# Fitting a nanobody to a MerR family regulator

How does a binder grip a surface that is greasy in one place and charged right beside it? This site on a MerR family transcriptional regulator from Oenococcus sicerae poses that problem. One helix presents acidic side chains next to hydrophobic ones, while a nearby stretch offers glutamines, a proline and an arginine.

The target sequence: MLSVKDVSKRLHLTAYTIRYYDDQGLFPNTSRDVNNQRQFAEDDLVWIHTIDCFRQAGMTVKELRHYTDLVQSGPSTQAERYQMILKLQKKAVSEMAAIQKRMIVINRKLAFYGQALTSDEKNQS

The starting nanobody: EVQLVESGGGLVQAGESLRLSCAASGSVISINRAGWYRQPPGKQREGVAAITREGVINYAESVKGRFAISKANAKNTVYLQMNSLRPEDTAVYYCKVQKIFDAYWGQGTQVTVSS

Backbone model:
């Protein structure tokens, strides 16, 4: 069994984030040891990593809780889960496009200031 | 693609015992947890006992010391031994098995404990 510290190291998540996700009902299989400390099975790592990836991709905690409840209800909910992930994919594609657009502006400013700095060096020398 | 069949429920007197069985079939190799839940009349379903693939066992506080979960891997079967039954143990008992991204539920078996 893995502690919160073990999971934190394995997934590169803070212990605070792991406890927060669990407290929000996102981990259906968390157990407690004799000292009332959280413990996780090895197979829980895949679930926890997936929840964090969905969170980083833009699912709200409320949406993640709903997704968790759907999984726990059984295979009859798979079509709804698919639609949730499809919506998430579309959101991620939009964020990629937005980042690309921001990089265009950043690169133009680097070119402008790079030119200005090169001109100043020539005039001073 | 996991099918569960529960059995062993019934009507018993307080203080008596019952043994519930849950036989799993289908794609059973990737099951990483199995457990028992119950739904008392007019109440929400609640966890009773669970066992991991590695054999780690958890119980609800209300059944600790009276109930025992076990498994027979060769039969793909999970058992709940219920001793010292009380009227408040009256409920529909459900078997649940867990894969990483799927859960499967049995149909439920009624347990009724009379005083």
């Amino acid at each position: 069994m893995l502690s919160v510290k073990d999971v934190s190291k394995r997934l590169h998540l803070t212990a605070y984030t792991i406890r927060y996700y669990d407290d929000q009902g996102l981990f259906p299989n968390t157990s407690r040891d004799v000292n009332n400390q959280r413990q996780f099975a090895e197979d829980d790592l895949v679930w926890i990593h997936t929840i964090d990836c969905f969170r980083q991709a833009g699912m709200t905690v409320k949406e993640l809780r709903h997704y968790t409840d759907l999984v726990q209800s059984g295979p009859s909910t798979q079509a709804e889960r698919y639609q949730m992930i499809l919506k998430l994919q579309k959101k991620a594609v939009s964020e990629m496009a937005a980042i690309q657009k921001r990089m265009i502006v950043i690169n133009r400013k680097l070119a402008f200031y790079g030119q200005a700095l090169t001109s100043d060096e020539k005039n001073q020398s | 693609e996991v099918q569960l069949v529960e059995s062993g429920g019934g009507l018993v007197q307080a203080g008596e015992s019952l043994r519930l069985s849950c036989a799993a079939s289908g794609s059973v190799i990737s099951i990483n947890r199995a457990g028992w839940y119950r739904q008392p009349p007019g109440k929400q379903r609640e966890g009773v006992a669970a066992i991991t693939r590695e054999g780690v066992i958890n119980y609800a506080e209300s059944v600790k010391g009276r109930f025992a979960i076990s498994k027979a891997n060769a039969k793909n079967t999970v058992y709940l031994q219920m001793n010292s039954l009380r009227p408040e143990d009256t409920a529909v008992y459900y078997c649940k098995v867990q894969k990483i991204f799927d859960a499967y539920w049995g149909q439920g078996t009624q347990v009724t404990v009379s005083s």

All structures and binding effects described here are computed predictions, with no laboratory measurement behind them. Numbering is sequential along each chain, rather than following an antibody scheme. Each candidate is made from and compared with the template, the best design so far. Residues belong to the nanobody unless marked as the target's.

## 1. Ile100Ser, Phe101Ile and Tyr104Trp

Problem: What do Ile100Ser, Phe101Ile and Tyr104Trp do in CDR3?

Solution: The modelled interaction gets much weaker. Ile100 rests against target Asp43, Val46 and Trp47, whereas serine only makes a backbone hydrogen bond to target Asn29. Phe101 covers target Val46, Trp47 and Thr50; isoleucine keeps Trp47 but shifts toward target Pro28, Val71 and Gln72. Trp104 still meets target Pro75. Poorer hydrophobic coverage is a plausible cause.

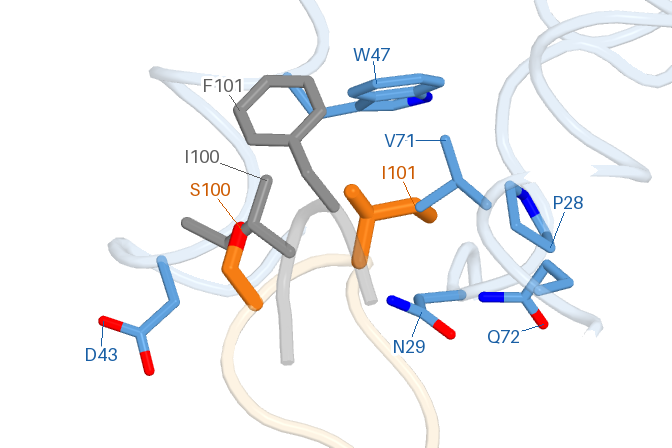
Phe101Ile and Ile100Ser near target Asn29, Trp47 and Val71, with the old binder overlaid on the new pose, old side chains gray, new ones orange and target residues blue. In every panel, a dashed line is a polar contact in that particular model; the discussion ignores those that don't recur across predictions.

## 2. Asn58Arg and Asp102Ser

Problem: How does Asn58Arg in CDR2 combine with Asp102Ser in CDR3?

Solution: The predicted interaction weakens sharply, and no reliable pose emerges. Asn58 only grazes target Ser31 and Arg32, but Asp102 hydrogen-bonds to target Gln78 and forms a salt bridge with target Arg81. Serine cannot supply that charge, and Arg58 may repel target Arg32.

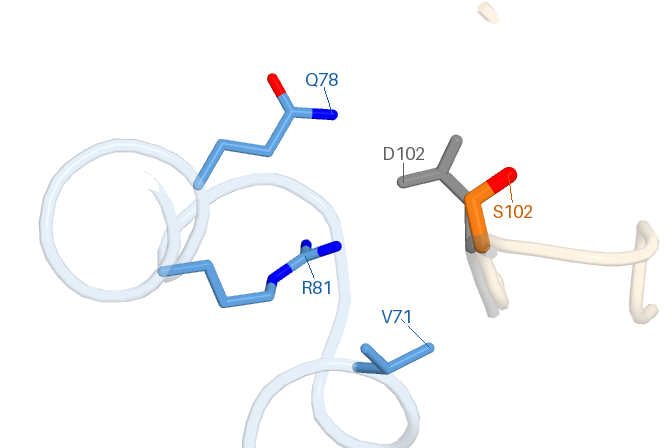
Asp102Ser overlaid on the template's pose, near target Gln78 and Arg81.

## 3. Lys96Asn, Gln98His and Phe101Ile

Problem: What follows from Lys96Asn, Gln98His and Phe101Ile in CDR3?

Solution: The modelled interaction is far weaker, with no dependable placement. In the template, both Lys96 and Gln98 hydrogen-bond to target Gln72. Replacing them along with the Phe101 ring probably disturbs polar and hydrophobic anchors at once.

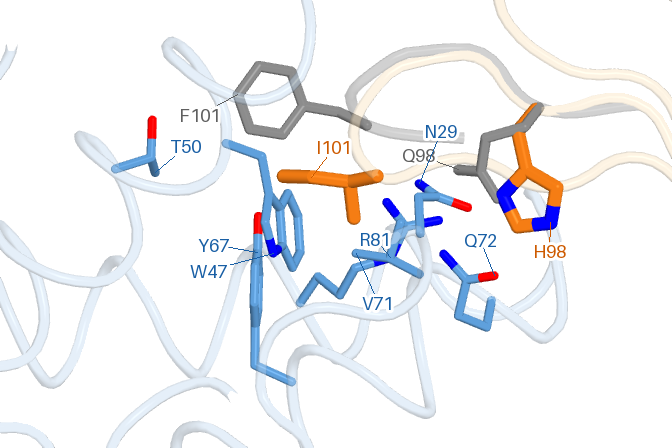
Phe101Ile and Gln98His overlaid on the template's pose, near target Asn29, Trp47 and Gln72.

## 4. Asn58Lys, Phe101Arg and Tyr104Phe

Problem: How do Asn58Lys, Phe101Arg and Tyr104Phe fare together?

Solution: They weaken the modelled interaction greatly and leave the pose uncertain. Arginine brings a charge to where Phe101 meets target Val46 and Trp47, likely a costly swap. Lys58 adds charge near target Arg32 and Phe104 lacks a hydroxyl, so either may contribute.

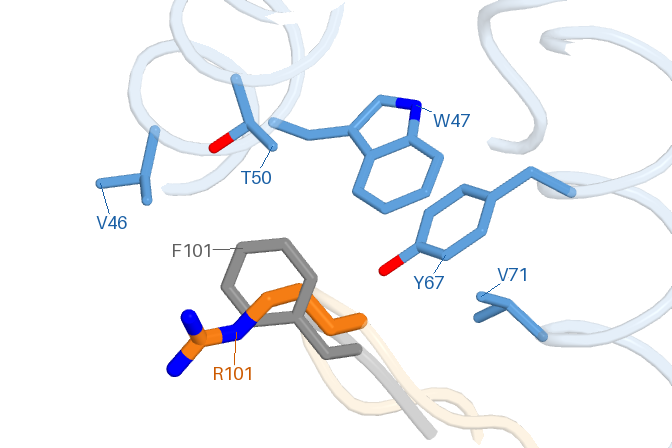
Phe101Arg near target Val46, Trp47 and Thr50.

## 5. Asp102Glu

Problem: What does Asp102Glu, one extra methylene in CDR3, do?

Solution: The modelled interaction gets stronger. Glutamate keeps the hydrogen bond to target Gln78 and the salt bridge with target Arg81, and now also leans on target Pro75. That added packing probably explains the gain, which comes despite Glu54 now lying near the like-charged target Asp43. This candidate becomes the template.

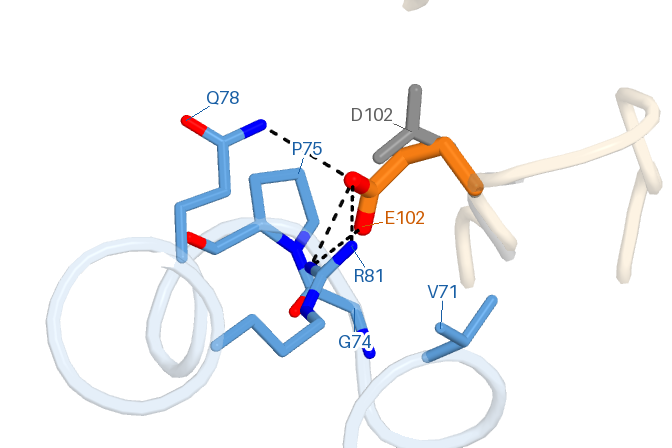
Asp102Glu near target Pro75, Gln78 and Arg81.

## 6. Lys96Asn, Ile100Met and Phe101Tyr

Problem: What is the effect of Lys96Asn, Ile100Met and Phe101Tyr?

Solution: The computed interaction becomes much weaker, without a trustworthy pose. Methionine and tyrosine look like mild substitutes against target Val46 and Trp47, but they alter shape and polarity. Asn96 may also be too short to reach target Gln72. These effects cannot be separated.

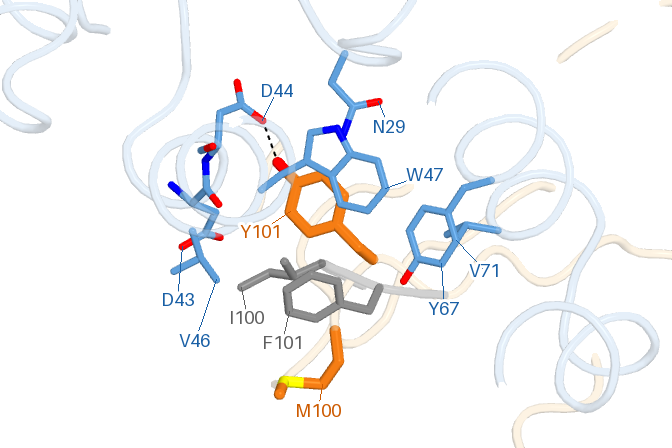
Phe101Tyr and Ile100Met near target Val46, Trp47 and Tyr67.

## 7. Ile29Asp and Asn32Tyr

Problem: How does CDR1 respond to Ile29Asp and Asn32Tyr?

Solution: The modelled interaction strengthens. Asn32 simply lies against target Asp43; tyrosine keeps that contact and hydrogen-bonds to target Asn29 and Asp44. Gln98 also engages target Asn29, while Arg33 loses its salt bridge with target Asp44. Position 29 has no lasting target contact either way, so tyrosine is the likelier contributor. Both changes enter the template.

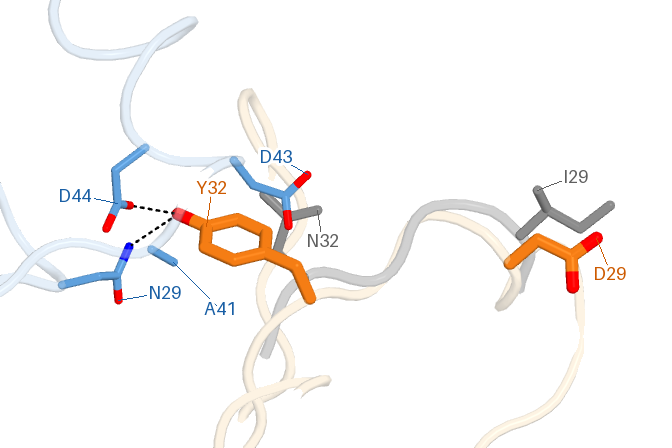
Asn32Tyr and Ile29Asp, with target Asn29, Asp43 and Asp44.

## 8. Tyr32Asn and Glu102Asp

Problem: What happens when Tyr32Asn and Glu102Asp restore the starting residues?

Solution: The modelled interaction gets weaker. Position 32 loses its hydrogen bonds, Gln98 loses its bond to target Asn29, and position 102 no longer touches target Pro75. The Arg33 salt bridge returns but evidently does not compensate. The template keeps Tyr32 and Glu102.

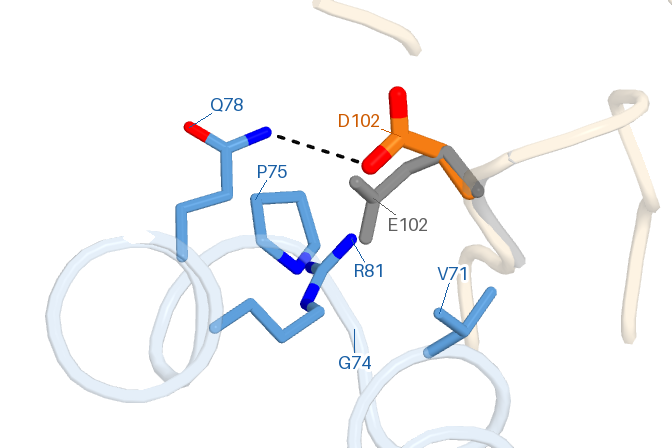
Glu102Asp near target Pro75, Gln78 and Arg81.

## 9. Arg33Leu, Lys96Ser and Ile100Tyr

Problem: What comes of Arg33Leu in CDR1 with Lys96Ser and Ile100Tyr in CDR3?

Solution: The predicted interaction is far weaker, and the pose is unresolved. The candidate replaces Arg33, which rests on target Asn29, and the lysine that bonds to target Gln72. Tyrosine may also be too bulky beside target Val46 and Trp47.

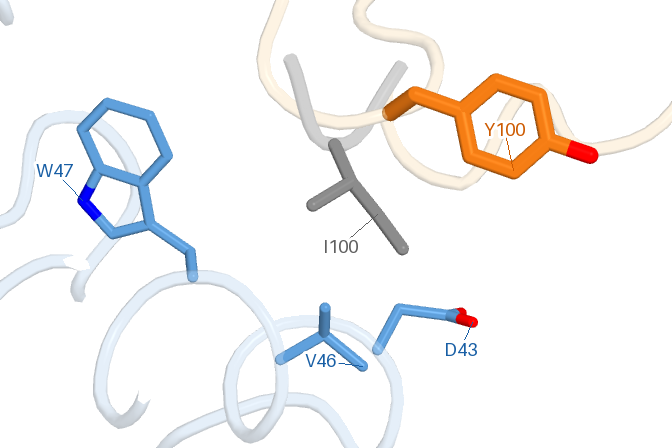
Ile100Tyr overlaid on the template's pose, near target Asp43, Val46 and Trp47.

## 10. Ser30Gly and Ala34Met

Problem: What do Ser30Gly and Ala34Met do in CDR1?

Solution: The modelled interaction is essentially unchanged. Neither position holds a stable target contact before or after, which fits the result. Neither change is carried forward from this candidate.

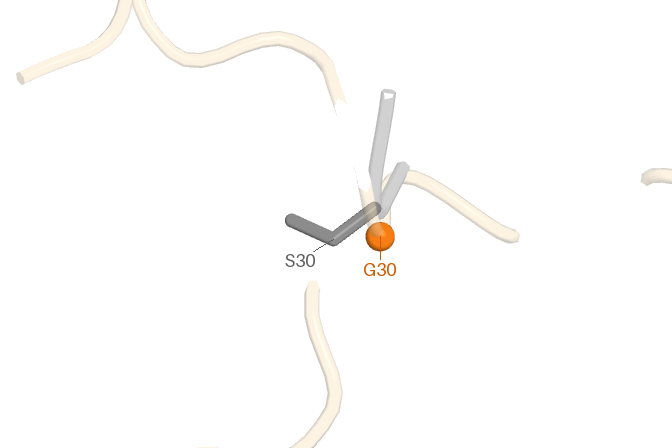
Ser30Gly, with no target residue close enough to draw.

## 11. Val28Thr, Ser30Gly and Ile100Val

Problem: How do Val28Thr and Ser30Gly in CDR1 combine with Ile100Val in CDR3?

Solution: Together they make the modelled interaction stronger. In the template, Ile100 touches target Val46 and Trp47; the smaller valine meets target Asp43 as well, and Tyr32 gains packing against target Asp44. Positions 28 and 30 make no sustained target contact. Valine may let the loops settle closer, though no candidate tests it alone. All three changes join the template.

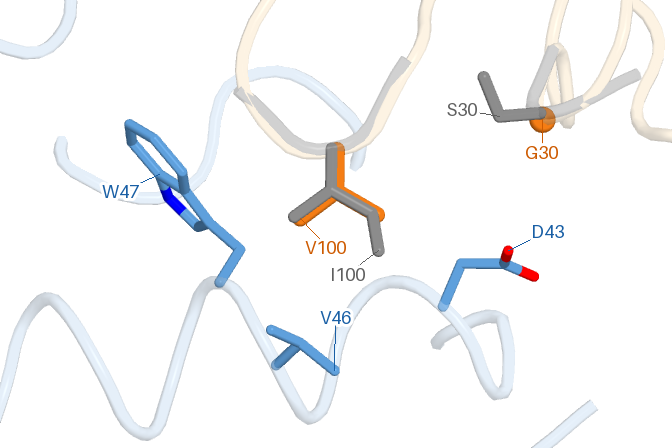
Ile100Val and Ser30Gly, with target Asp43, Val46 and Trp47.

## 12. Gln98Tyr and Tyr104Met

Problem: What is the result of Gln98Tyr and Tyr104Met in CDR3?

Solution: The modelled interaction weakens greatly, and no convincing pose forms. Gln98 links target Asn29 and Gln72 through hydrogen bonds, a geometry tyrosine is unlikely to copy. Met104 meanwhile removes the ring lying on target Pro75.

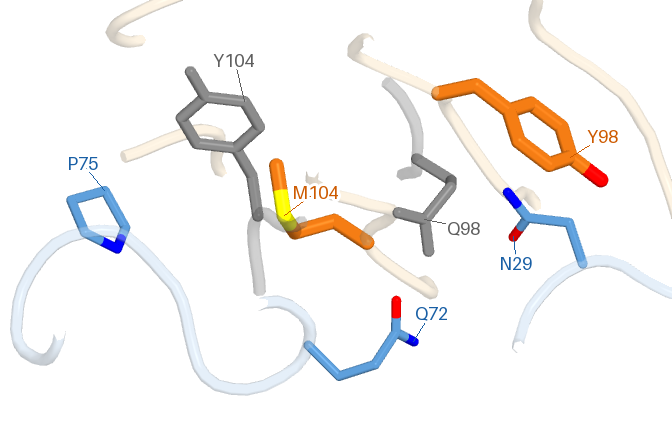
Gln98Tyr and Tyr104Met near target Asn29, Gln72 and Pro75.

## 13. Arg33Asn and Phe101Val

Problem: How does the design fare with Arg33Asn and Phe101Val?

Solution: Its computed interaction is much weaker and its placement unreliable. Both side chains shrink. Asparagine may fall short of target Asn29, and valine probably cannot span target Val46, Trp47 and Thr50 as phenylalanine does.

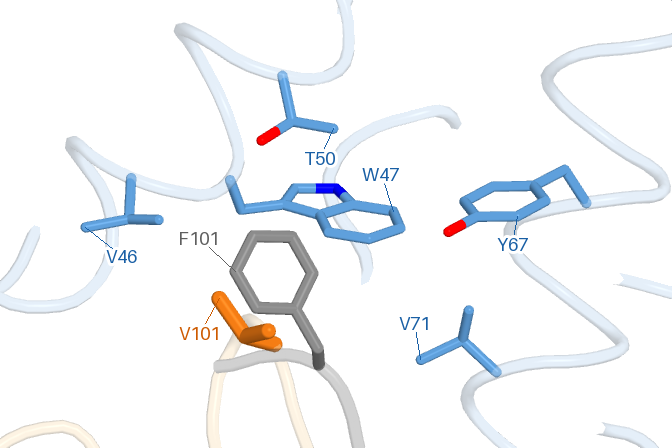
Phe101Val near target Val46, Trp47 and Thr50.

## 14. Tyr104Pro

Problem: What does Tyr104Pro do at the end of CDR3?

Solution: This change alone makes the modelled interaction far weaker, with no credible pose. Proline removes the aromatic ring from target Pro75. It also restricts the backbone next to Trp105, which hydrogen-bonds to the backbone of target Gln72, so lost packing and loop distortion are both plausible.

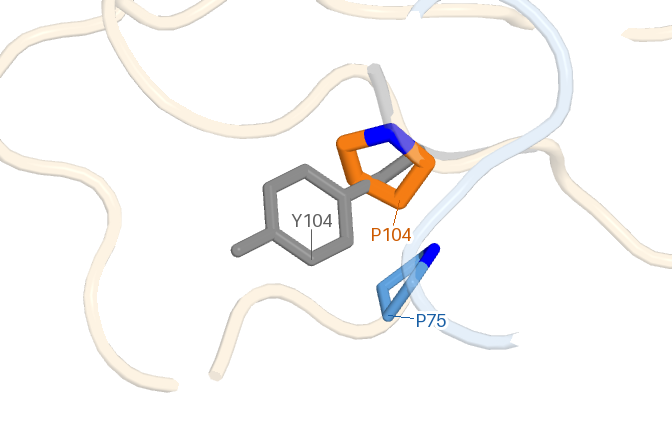
Tyr104Pro overlaid on the template's pose, beside target Pro75.

## 15. Lys96Gly

Problem: What is the effect of Lys96Gly at the base of CDR3?

Solution: The modelled interaction gets much weaker. The hydrogen bond to target Gln72 disappears. Farther away, Tyr32 loses its packing on target Asp44, and Asn58 loses hydrogen bonds it makes in the template to target Ser31 and the backbone of target Arg32. Lysine may therefore help orient the whole binder, although glycine's flexibility could also matter.

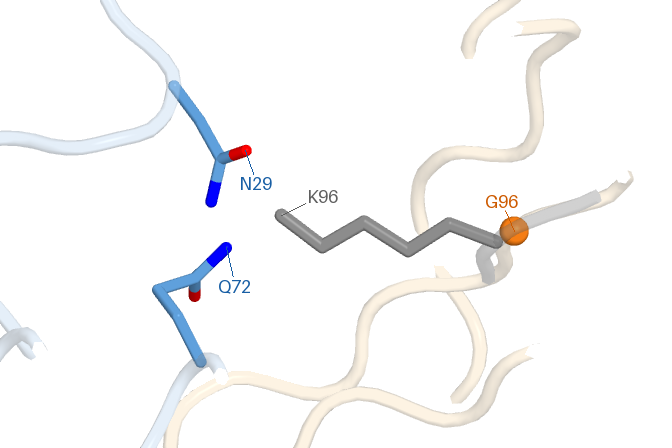
Lys96Gly near target Asn29 and Gln72.

## 16. Tyr32Leu, Arg33Leu and Lys96Gln

Problem: What do Tyr32Leu, Arg33Leu and Lys96Gln do together?

Solution: The predicted interaction weakens sharply, leaving the pose in doubt. Leucine cannot reproduce the Tyr32 hydrogen bonds to target Asn29 and Asp44, and Leu33 puts another nonpolar group by this polar surface. Glutamine can hydrogen-bond but lacks lysine's reach and charge.

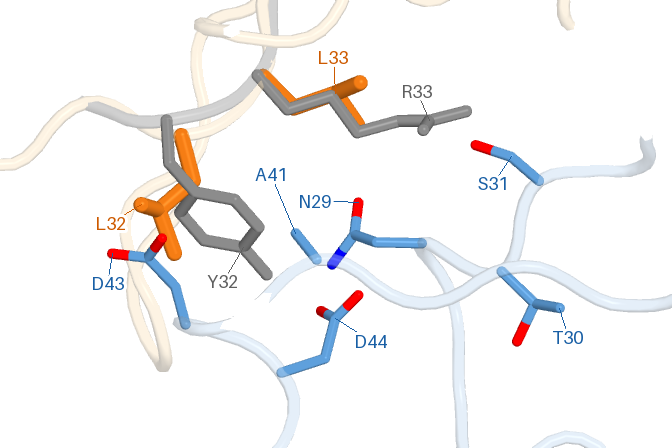
Tyr32Leu and Arg33Leu overlaid on the template's pose, near target Asn29, Asp43 and Asp44.

## What this target wants

The best design is candidate 11, carrying Val28Thr, Ile29Asp, Ser30Gly, Asn32Tyr, Ile100Val and Asp102Glu. Its modelled interaction is much stronger than the starting nanobody's, and its interface is predicted with confidence.

Its sequence: EVQLVESGGGLVQAGESLRLSCAASGSTDGIYRAGWYRQPPGKQREGVAAITREGVINYAESVKGRFAISKANAKNTVYLQMNSLRPEDTAVYYCKVQKVFEAYWGQGTQVTVSS

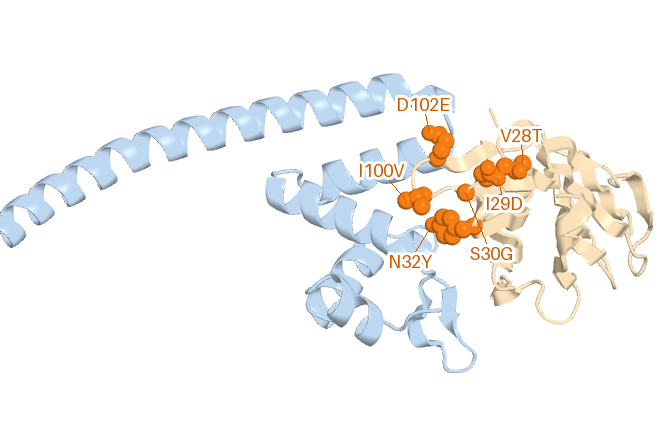
The final complex, with the target pale blue, the binder pale orange and side chains that differ from the start as orange spheres.

The predictions favor a compact hydrophobic residue at 100 and phenylalanine at 101, covering target Val46 and Trp47. Every candidate replacing Phe101 fares far worse, though each carries other changes too. They also favor glutamate at 102, which pairs with target Arg81 while sharing target Pro75 with an aromatic ring at 104.

Around that core, the predictions favor long polar side chains: Lys96 and Gln98 for target Gln72, Tyr32 for target Asn29 and Asp44, and Arg33 against target Asn29. Arg53 keeps its salt bridge with target Asp43, though no candidate tests it. Positions 28 to 30 and 34 appear more forgiving.

The clearest things to avoid are glycine at 96 and proline at 104. The combined changes also argue, less directly, against removing the charge at 102, putting polar or bulky residues at 100, and placing nonpolar ones at 32 and 33.